An exposed phenylalanine on a helix is the most distinctive residue of this site on ribosome-associated translation inhibitor RaiA, from Candidatus Doudnabacteria. The binder is a 92-residue minibinder. All structures and binding effects here are computed estimates, which experiments would have to confirm.

Target sequence: MKIAIKGTNLQLTSSIKQYVEEKVGNLDKYLKHVIEAKVELEKDRHHHTGDVMRAEVMLVLGSKILRADASSEDIFASVDLVIPKLKEQISKFKDKRETLKRRGARSAKKKF

Starting binder: MTVEDILRLARDLADASGNPDAAQEVLDMVRDFVDSGDYSNEGIRSLRRRLYRFAFYFDQRNAGSENADEAERLAERVEEIARALRELLPDQ

The two are predicted to dock like this:
């Protein structure tokens, strides 16, 4: 899959790029035909302290988007927190797609 | 790749680095991991995250300084250790 990373109030060094590319790239194991993963890494300048590091990942599947975000005090931790959220959405998306395939086959849809 | 190989990479980093304090912090992280005996997947993933975080912070701290090139080289060596640790994980 193609991975596009954007930093807001945070410099994208090689280490965070490698970490994101590995963690998000591994999602290919769970879902085929992801066109692009759009990743935003942001330091919130309005929070006083605490969970100021936000990671957001959007998986683009043509007309569908699966999206999750997480915040913590550490951007690497935020990336880690996003991954299981996306895996859960992938699982639900795949289950729904399989159910619709069964219903479609039984319904014997007409071409008109 | 073994846990002893990982420790050797960290020692080589400490021996070769022009920034001995930073290299010692990395070596201490790796040595503490080795001495802990916790070679679980979560233990390995935790150390990898700490190493990537260290490299990121070190790069950020030295960006725009006269030491930026040296900091980048140290960060690359630390990332190499983190990548080597990946070899100890199953395909997940």
């Amino acid at each position: 899959m193609k991975i596009a990373i954007k930093g807001t109030n945070l410099q994208l060094t090689s280490s965070i790029k490698q970490y994101v590319e590995e963690k998000v790239g591994n999602l290919d194991k769970y879902l085929k035909h992801v066109i692009e993963a759009k990743v935003e890494l942001e330091k919130d300048r309005h929070h006083h302290t605490g969970d100021v590091m936000r990671a957001e990942v959007m998986l683009v599947l043509g007309s569908k988007i699966l999206r999750a975000d997480a915040s913590s005090e550490d951007i690497f931790a935020s990336v880690d927190l996003v991954i299981p959220k996306l895996k859960e959405q992938i699982s639900k998306f795949k289950d729904k797609r399989e159910t619709l395939k069964r219903r479609g086959a039984r319904s014997a849809k007409k071409k008109f | 790749m073994t846990v002893e190989d990982i420790l050797r990479l960290a020692r080589d980093l400490a021996d070769a680095s022009g920034n001995p304090d930073a290299a010692q912090e990395v070596l201490d992280m790796v040595r503490d991991f080795v001495d802990s005996g916790d070679y679980s997947n979560e233990g390995i993933r935790s150390l990898r995250r700490r190493l990537y975080r260290f490299a990121f912070y070190f790069d950020q701290r030295n960006a725009g300084s006269e030491n930026a090139d040296e900091a980048e080289r140290l960060a690359e060596r630390v990332e190499e250790i983190a990548r080597a640790l990946r070899e100890l994980l199953p395909d997940q």

That phenylalanine is target F76. In the starting design, binder R49, Y52, R53 and F56, all on helix 3, gather around it. Binder R48, R49 and R53 form salt bridges with target E22, D80 and D74, respectively, while E79 on helix 4 hydrogen bonds to target S14, S15 and Q18.

The first variant combines R to D at position 53 with E to D at position 79, and it ranks worse. It cannot be placed reliably on the target. D53 would put a negative charge beside target D74, and the shorter D79 may fall short of its hydrogen-bond partners. Either could be responsible.

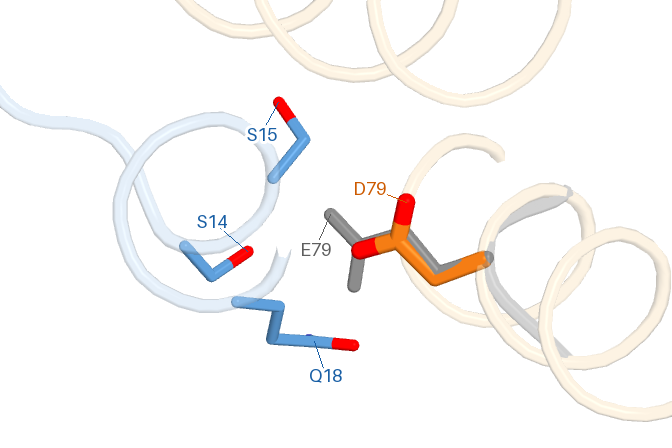
E to D at position 79, laid onto the earlier pose near target S14, S15 and Q18, with the old side chain gray, the new one orange and target residues blue. Here and below, any dashes link polar atoms that lie close in one sampled model; the text goes by what most predictions agree on, which may be fewer bonds.

With A to T at position 55, the predicted effect is negative. Binder A55 only grazes target S15, and the variant's binding position is uncertain. A branched side chain may crowd this spot or suit helix 3 less well.

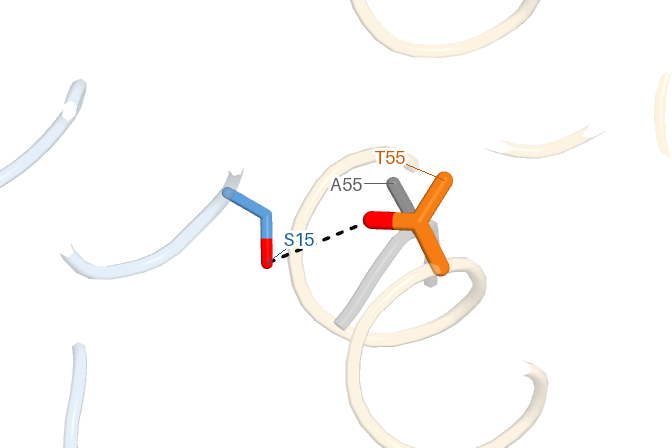
A to T at position 55, beside target S15.

R to W at position 49 is expected to give a weaker binder. The arginine lies against target Y19 and F76 while pairing with D80. Tryptophan cannot supply that charge, which may be why no dependable arrangement emerges.

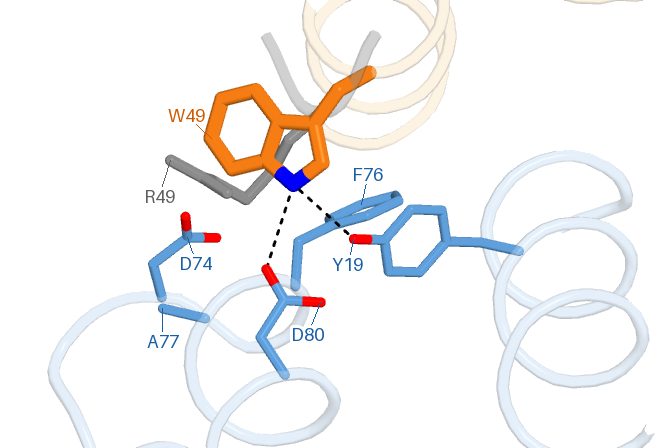
R to W at position 49, near target Y19, F76 and D80.

Y to E at position 52 is predicted to destabilize the complex. The tyrosine rests on target S15, Y19 and F76, whereas the variant has no trustworthy pose. A carboxylate is probably a poor replacement for a ring between aromatic neighbors.

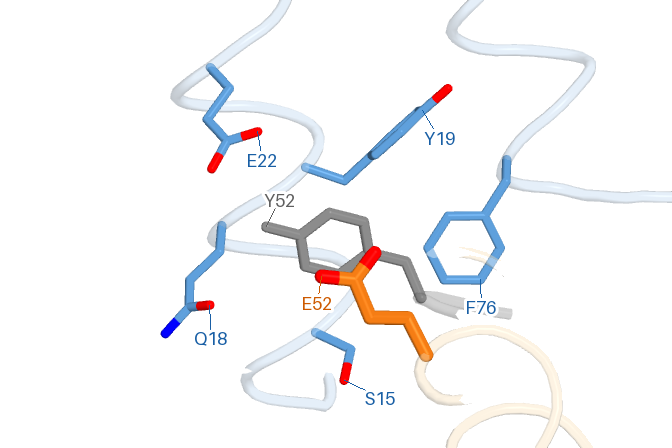
Y to E at position 52, near target S15, Y19 and F76.

R to W at position 45 ranks better and gives the new working design. The arginine, on helix 3, has no lasting target contact, but the indole covers target Y19, E22 and K23, plausibly burying a ring and the carbon stretches of two charged side chains. Binder Y52 also reaches target Q18 and binder Y57 hydrogen bonds to target D74, although R49 loses contact with F76.

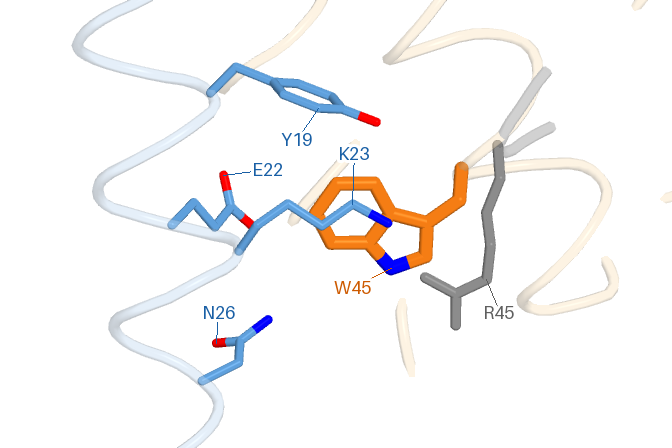
R to W at position 45, near target Y19, E22 and K23.

Pairing W to R at position 45 with E to Q at position 72 has a negative predicted effect. Position 72 stays clear of the target either way, so giving up the indole's contacts is the likelier cause.

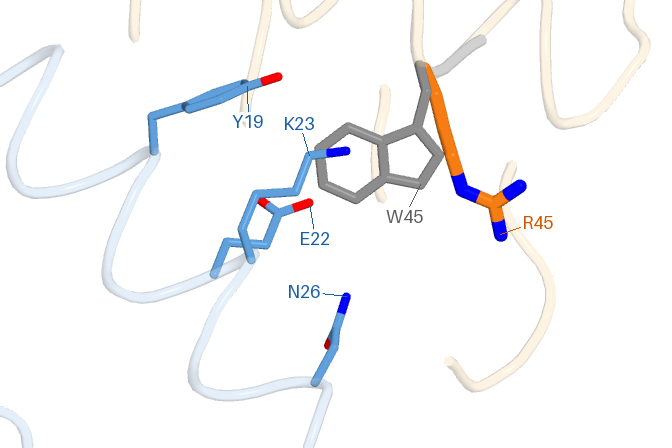
W to R at position 45, near target Y19, E22 and K23.

A variant with R to Q at position 49 and E to K at position 79 ranks far worse, and its placement is unresolved. Glutamine cannot form the salt bridge to target D80, and lysine cannot accept hydrogen bonds around target S14 and S15. Their separate costs are unknown.

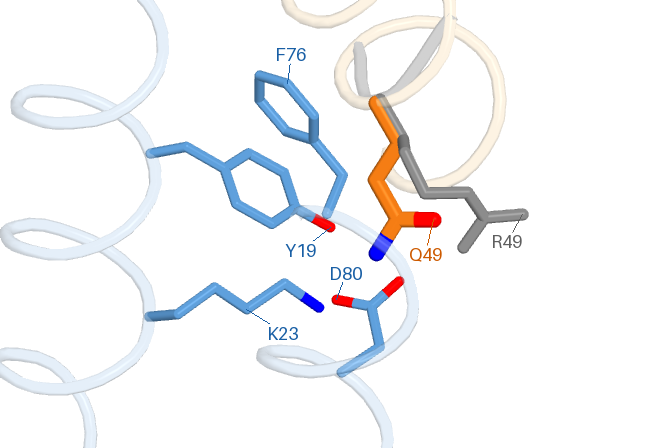
R to Q at position 49, laid onto the earlier pose near target Y19 and D80.

F to H at position 56 is predicted to stabilize the complex and is carried forward. Histidine keeps the contacts with target T13, I16 and F76, drops I75 and adds a hydrogen bond to T13. Binder E79 gains another to target S15. A polar ring seems to suit this boundary between hydrophobic and hydroxyl-bearing residues.

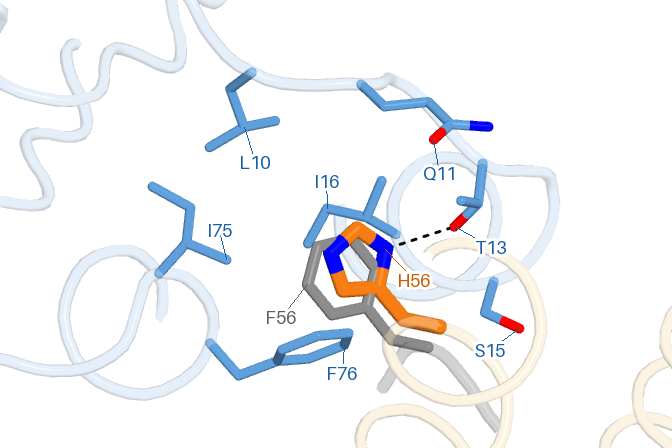
F to H at position 56, among target T13, I16, I75 and F76.

P to G at position 20 leaves the ranking essentially unchanged and is not kept. Neither residue on helix 2 engages the target. Binder R49 sits near the like-charged target K23 in this variant, with no evident net cost.

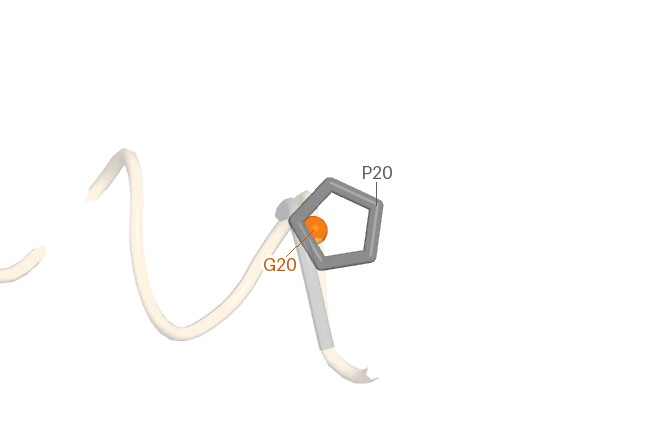
P to G at position 20, with no target residue close enough to draw.

Together, F to H at position 54 and Q to I at position 60 are expected to make a stronger binder, and both join the working design. Position 54 has no persistent target contact before or after. Q60 by now only brushes target Q11, whereas isoleucine fits against Q11 and T13. That added packing is a plausible explanation, though neither substitution is tried alone. Binder R49 again lies near target K23.

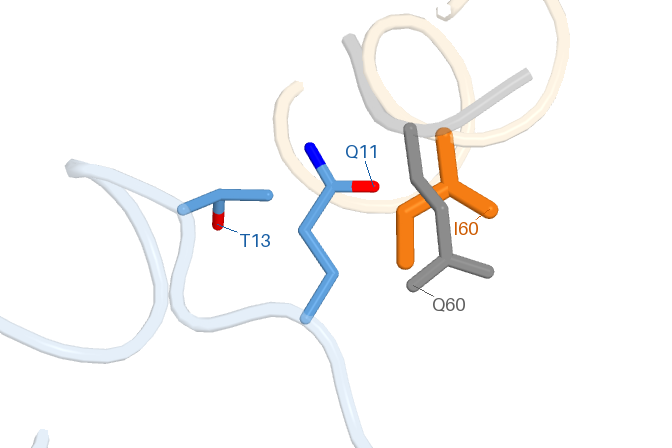
Q to I at position 60, beside target Q11 and T13.

The predicted effect of E to A at position 42 with A to Q at position 63 is neutral, so neither is adopted. Position 42 stays off the interface. In a binder loop, Q63 turns a glancing contact with target Q11 into a hydrogen bond, perhaps too exposed to water to add much.

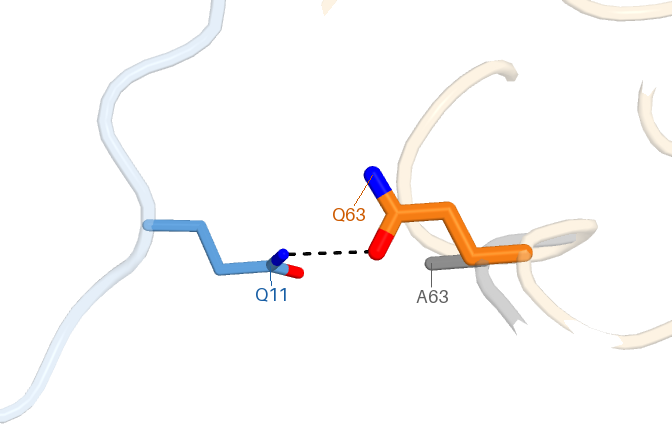
A to Q at position 63, beside target Q11.

Y to F at position 57 with E to Q at position 79 ranks about level, and the working design stands. Removing the hydroxyl ends the hydrogen bond to target D74. Q79 still hydrogen bonds to target S14, S15 and Q18, though it loses the bond to the S15 backbone and shifts its packing to Q18. Reach and hydrogen bonding may matter more than charge at position 79.

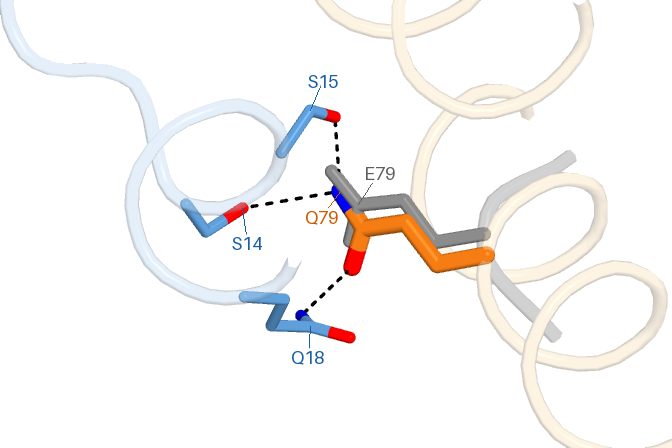
E to Q at position 79, near target S14, S15 and Q18.

Combining R to E at position 48 and Y to E at position 52 is expected to give a much weaker binder. No reliable complex emerges. E48 would face target E22 with the same charge, replacing a salt bridge, while E52 repeats a substitution already unfavorable alone.

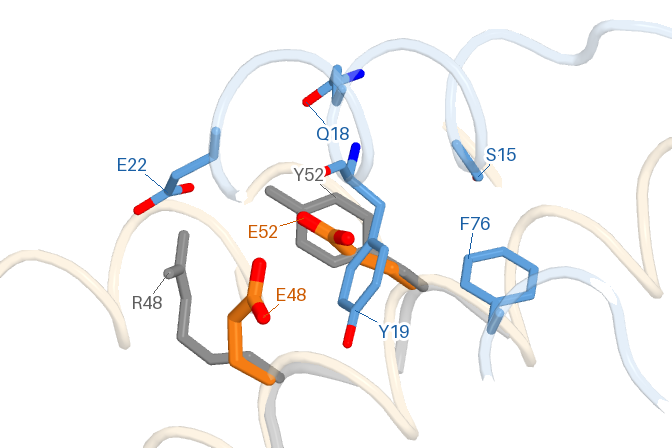
Y to E at position 52 and R to E at position 48, laid onto the earlier pose near target Y19, E22 and F76.

R to P at position 53 with A to N at position 55 is predicted to destabilize the complex severely, leaving its geometry in doubt. Proline removes the arginine that engages target D74 and F76 and probably distorts helix 3. Asparagine adds bulk beside target S15 and may contribute too.

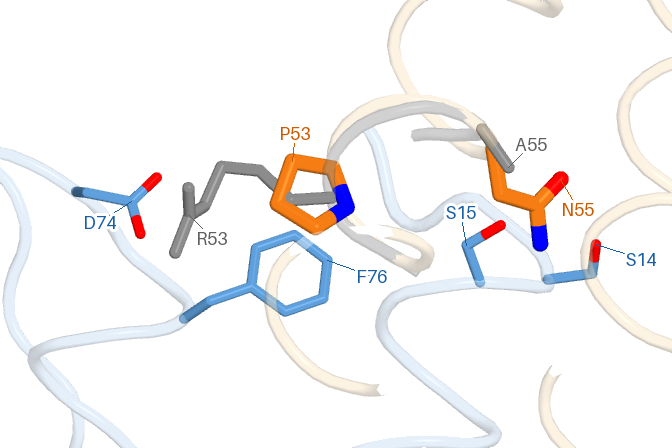
R to P at position 53 and A to N at position 55, laid onto the earlier pose near target S15, D74 and F76.

V to A at position 26 ranks far worse. Neither side chain holds a target contact, yet the binder shifts and Y57 loses its hydrogen bond to target D74. Direct contacts do not explain this, but the valine on helix 2 may support the binder's fold.

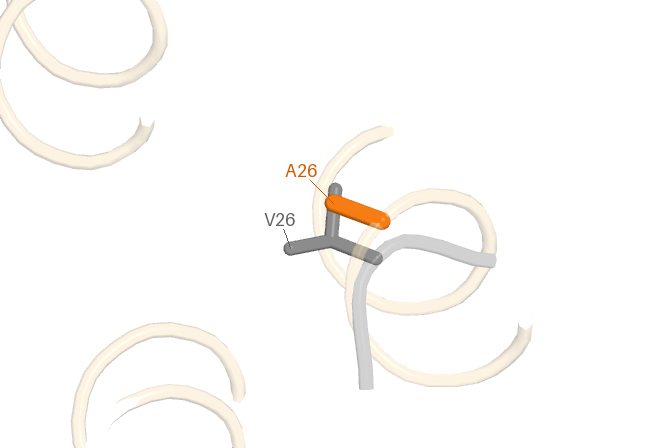
V to A at position 26, with no target residue close enough to draw.

For W to R at position 45 with R to M at position 48, the predicted effect is negative. The contacts from position 45 to target Y19, E22 and K23 vanish again, and methionine leans on E22 without a salt bridge. The missing indole could be enough to account for the decline.

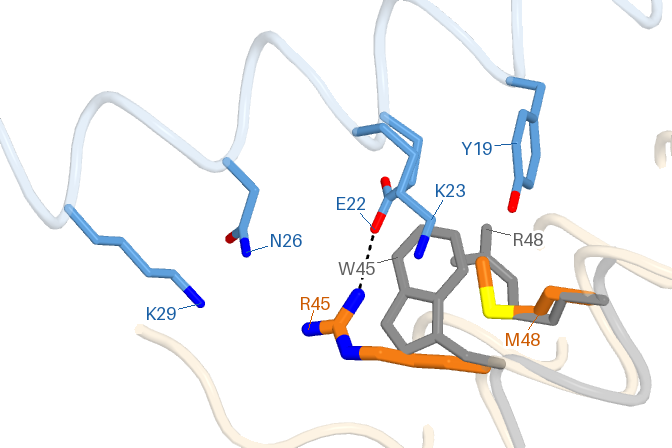
W to R at position 45 and R to M at position 48, near target Y19, E22 and K23.

R to M at position 48 with R to A at position 61 ranks much the same and is set aside. Methionine again trades the salt bridge to target E22 for packing, and position 61 is off the interface. Binder W45 exchanges target Y19 for N26, while binder R49 regains target F76. The salt bridge appears replaceable, which points to position 45 as the preceding variant's problem.

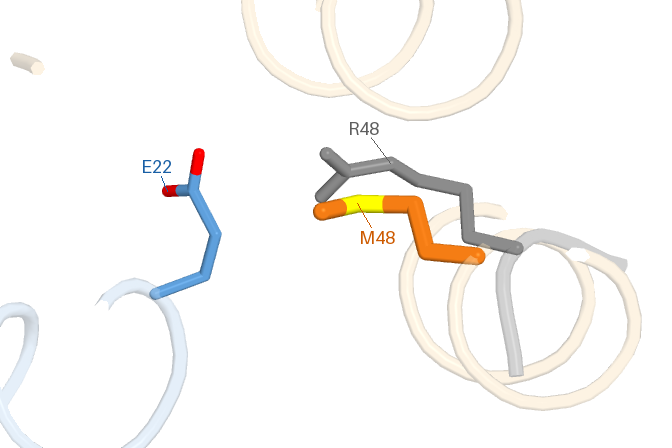
R to M at position 48, beside target E22.

Y to M at position 52 with R to F at position 53 has a strongly negative predicted effect. The variant finds no convincing pose. It gives up both the ring against target Y19 and F76 and the charge paired with D74, and hydrophobic replacements do not seem to compensate.

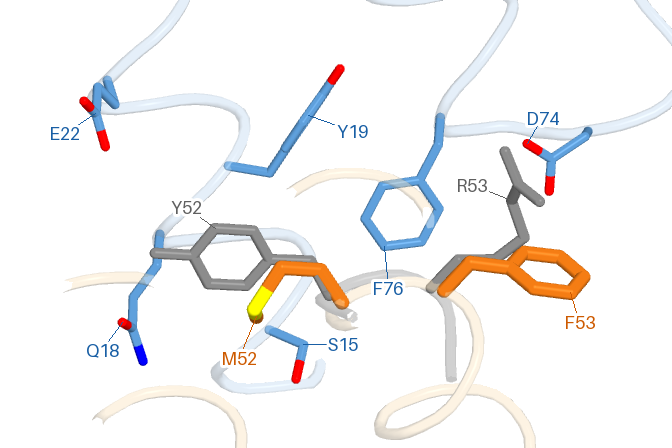
Y to M at position 52 and R to F at position 53, laid onto the earlier pose near target Y19, D74 and F76.

D to T at position 91 is expected to give a weaker binder. This loop aspartate, initially salt-bridged to target K29, now only skims it, and threonine makes no consistent contact. So small a change explains little, though longer-range attraction may be lost.

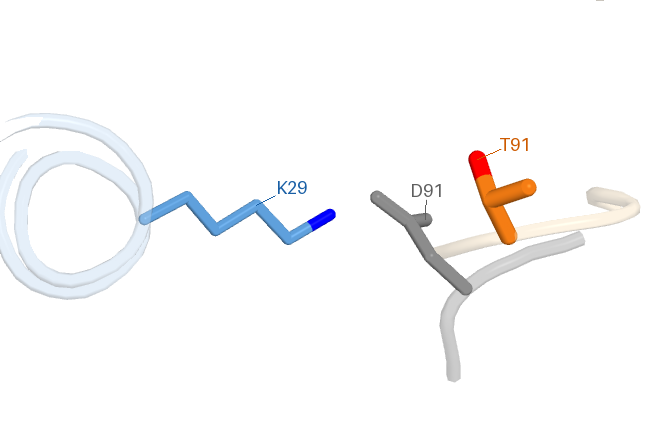
D to T at position 91, near target K29.

The best design overall carries W45, H54, H56 and I60. It ranks far better than the start, and its interface is predicted with confidence.

Final binder: MTVEDILRLARDLADASGNPDAAQEVLDMVRDFVDSGDYSNEGIWSLRRRLYRHAHYFDIRNAGSENADEAERLAERVEEIARALRELLPDQ

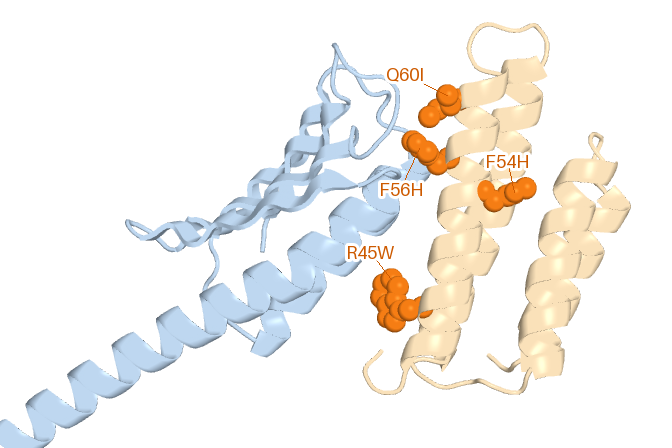
The final complex, with the target pale blue, the binder pale orange and side chains that differ from the start as orange spheres.

For this target, the predictions favor a helix presenting aromatic side chains: tryptophan at binder position 45 over target Y19, E22 and K23, tyrosine at 52 against Y19 and F76, and histidine at 56 to combine packing with a hydrogen bond to T13. They favor arginines at 49 and 53 facing target D80 and D74, although 53 changes only alongside other substitutions. Isoleucine at 60, introduced with H54, appears to suit target Q11 and T13.

Position 79 seems to need a long hydrogen-bonding side chain, glutamate or glutamine, for target S14, S15 and Q18, and position 48 appears to accept arginine or methionine. The predictions favor keeping A55 small and retaining V26 and D91. They argue against acidic residues facing the target's acids or its aromatic patch, and against proline within helix 3.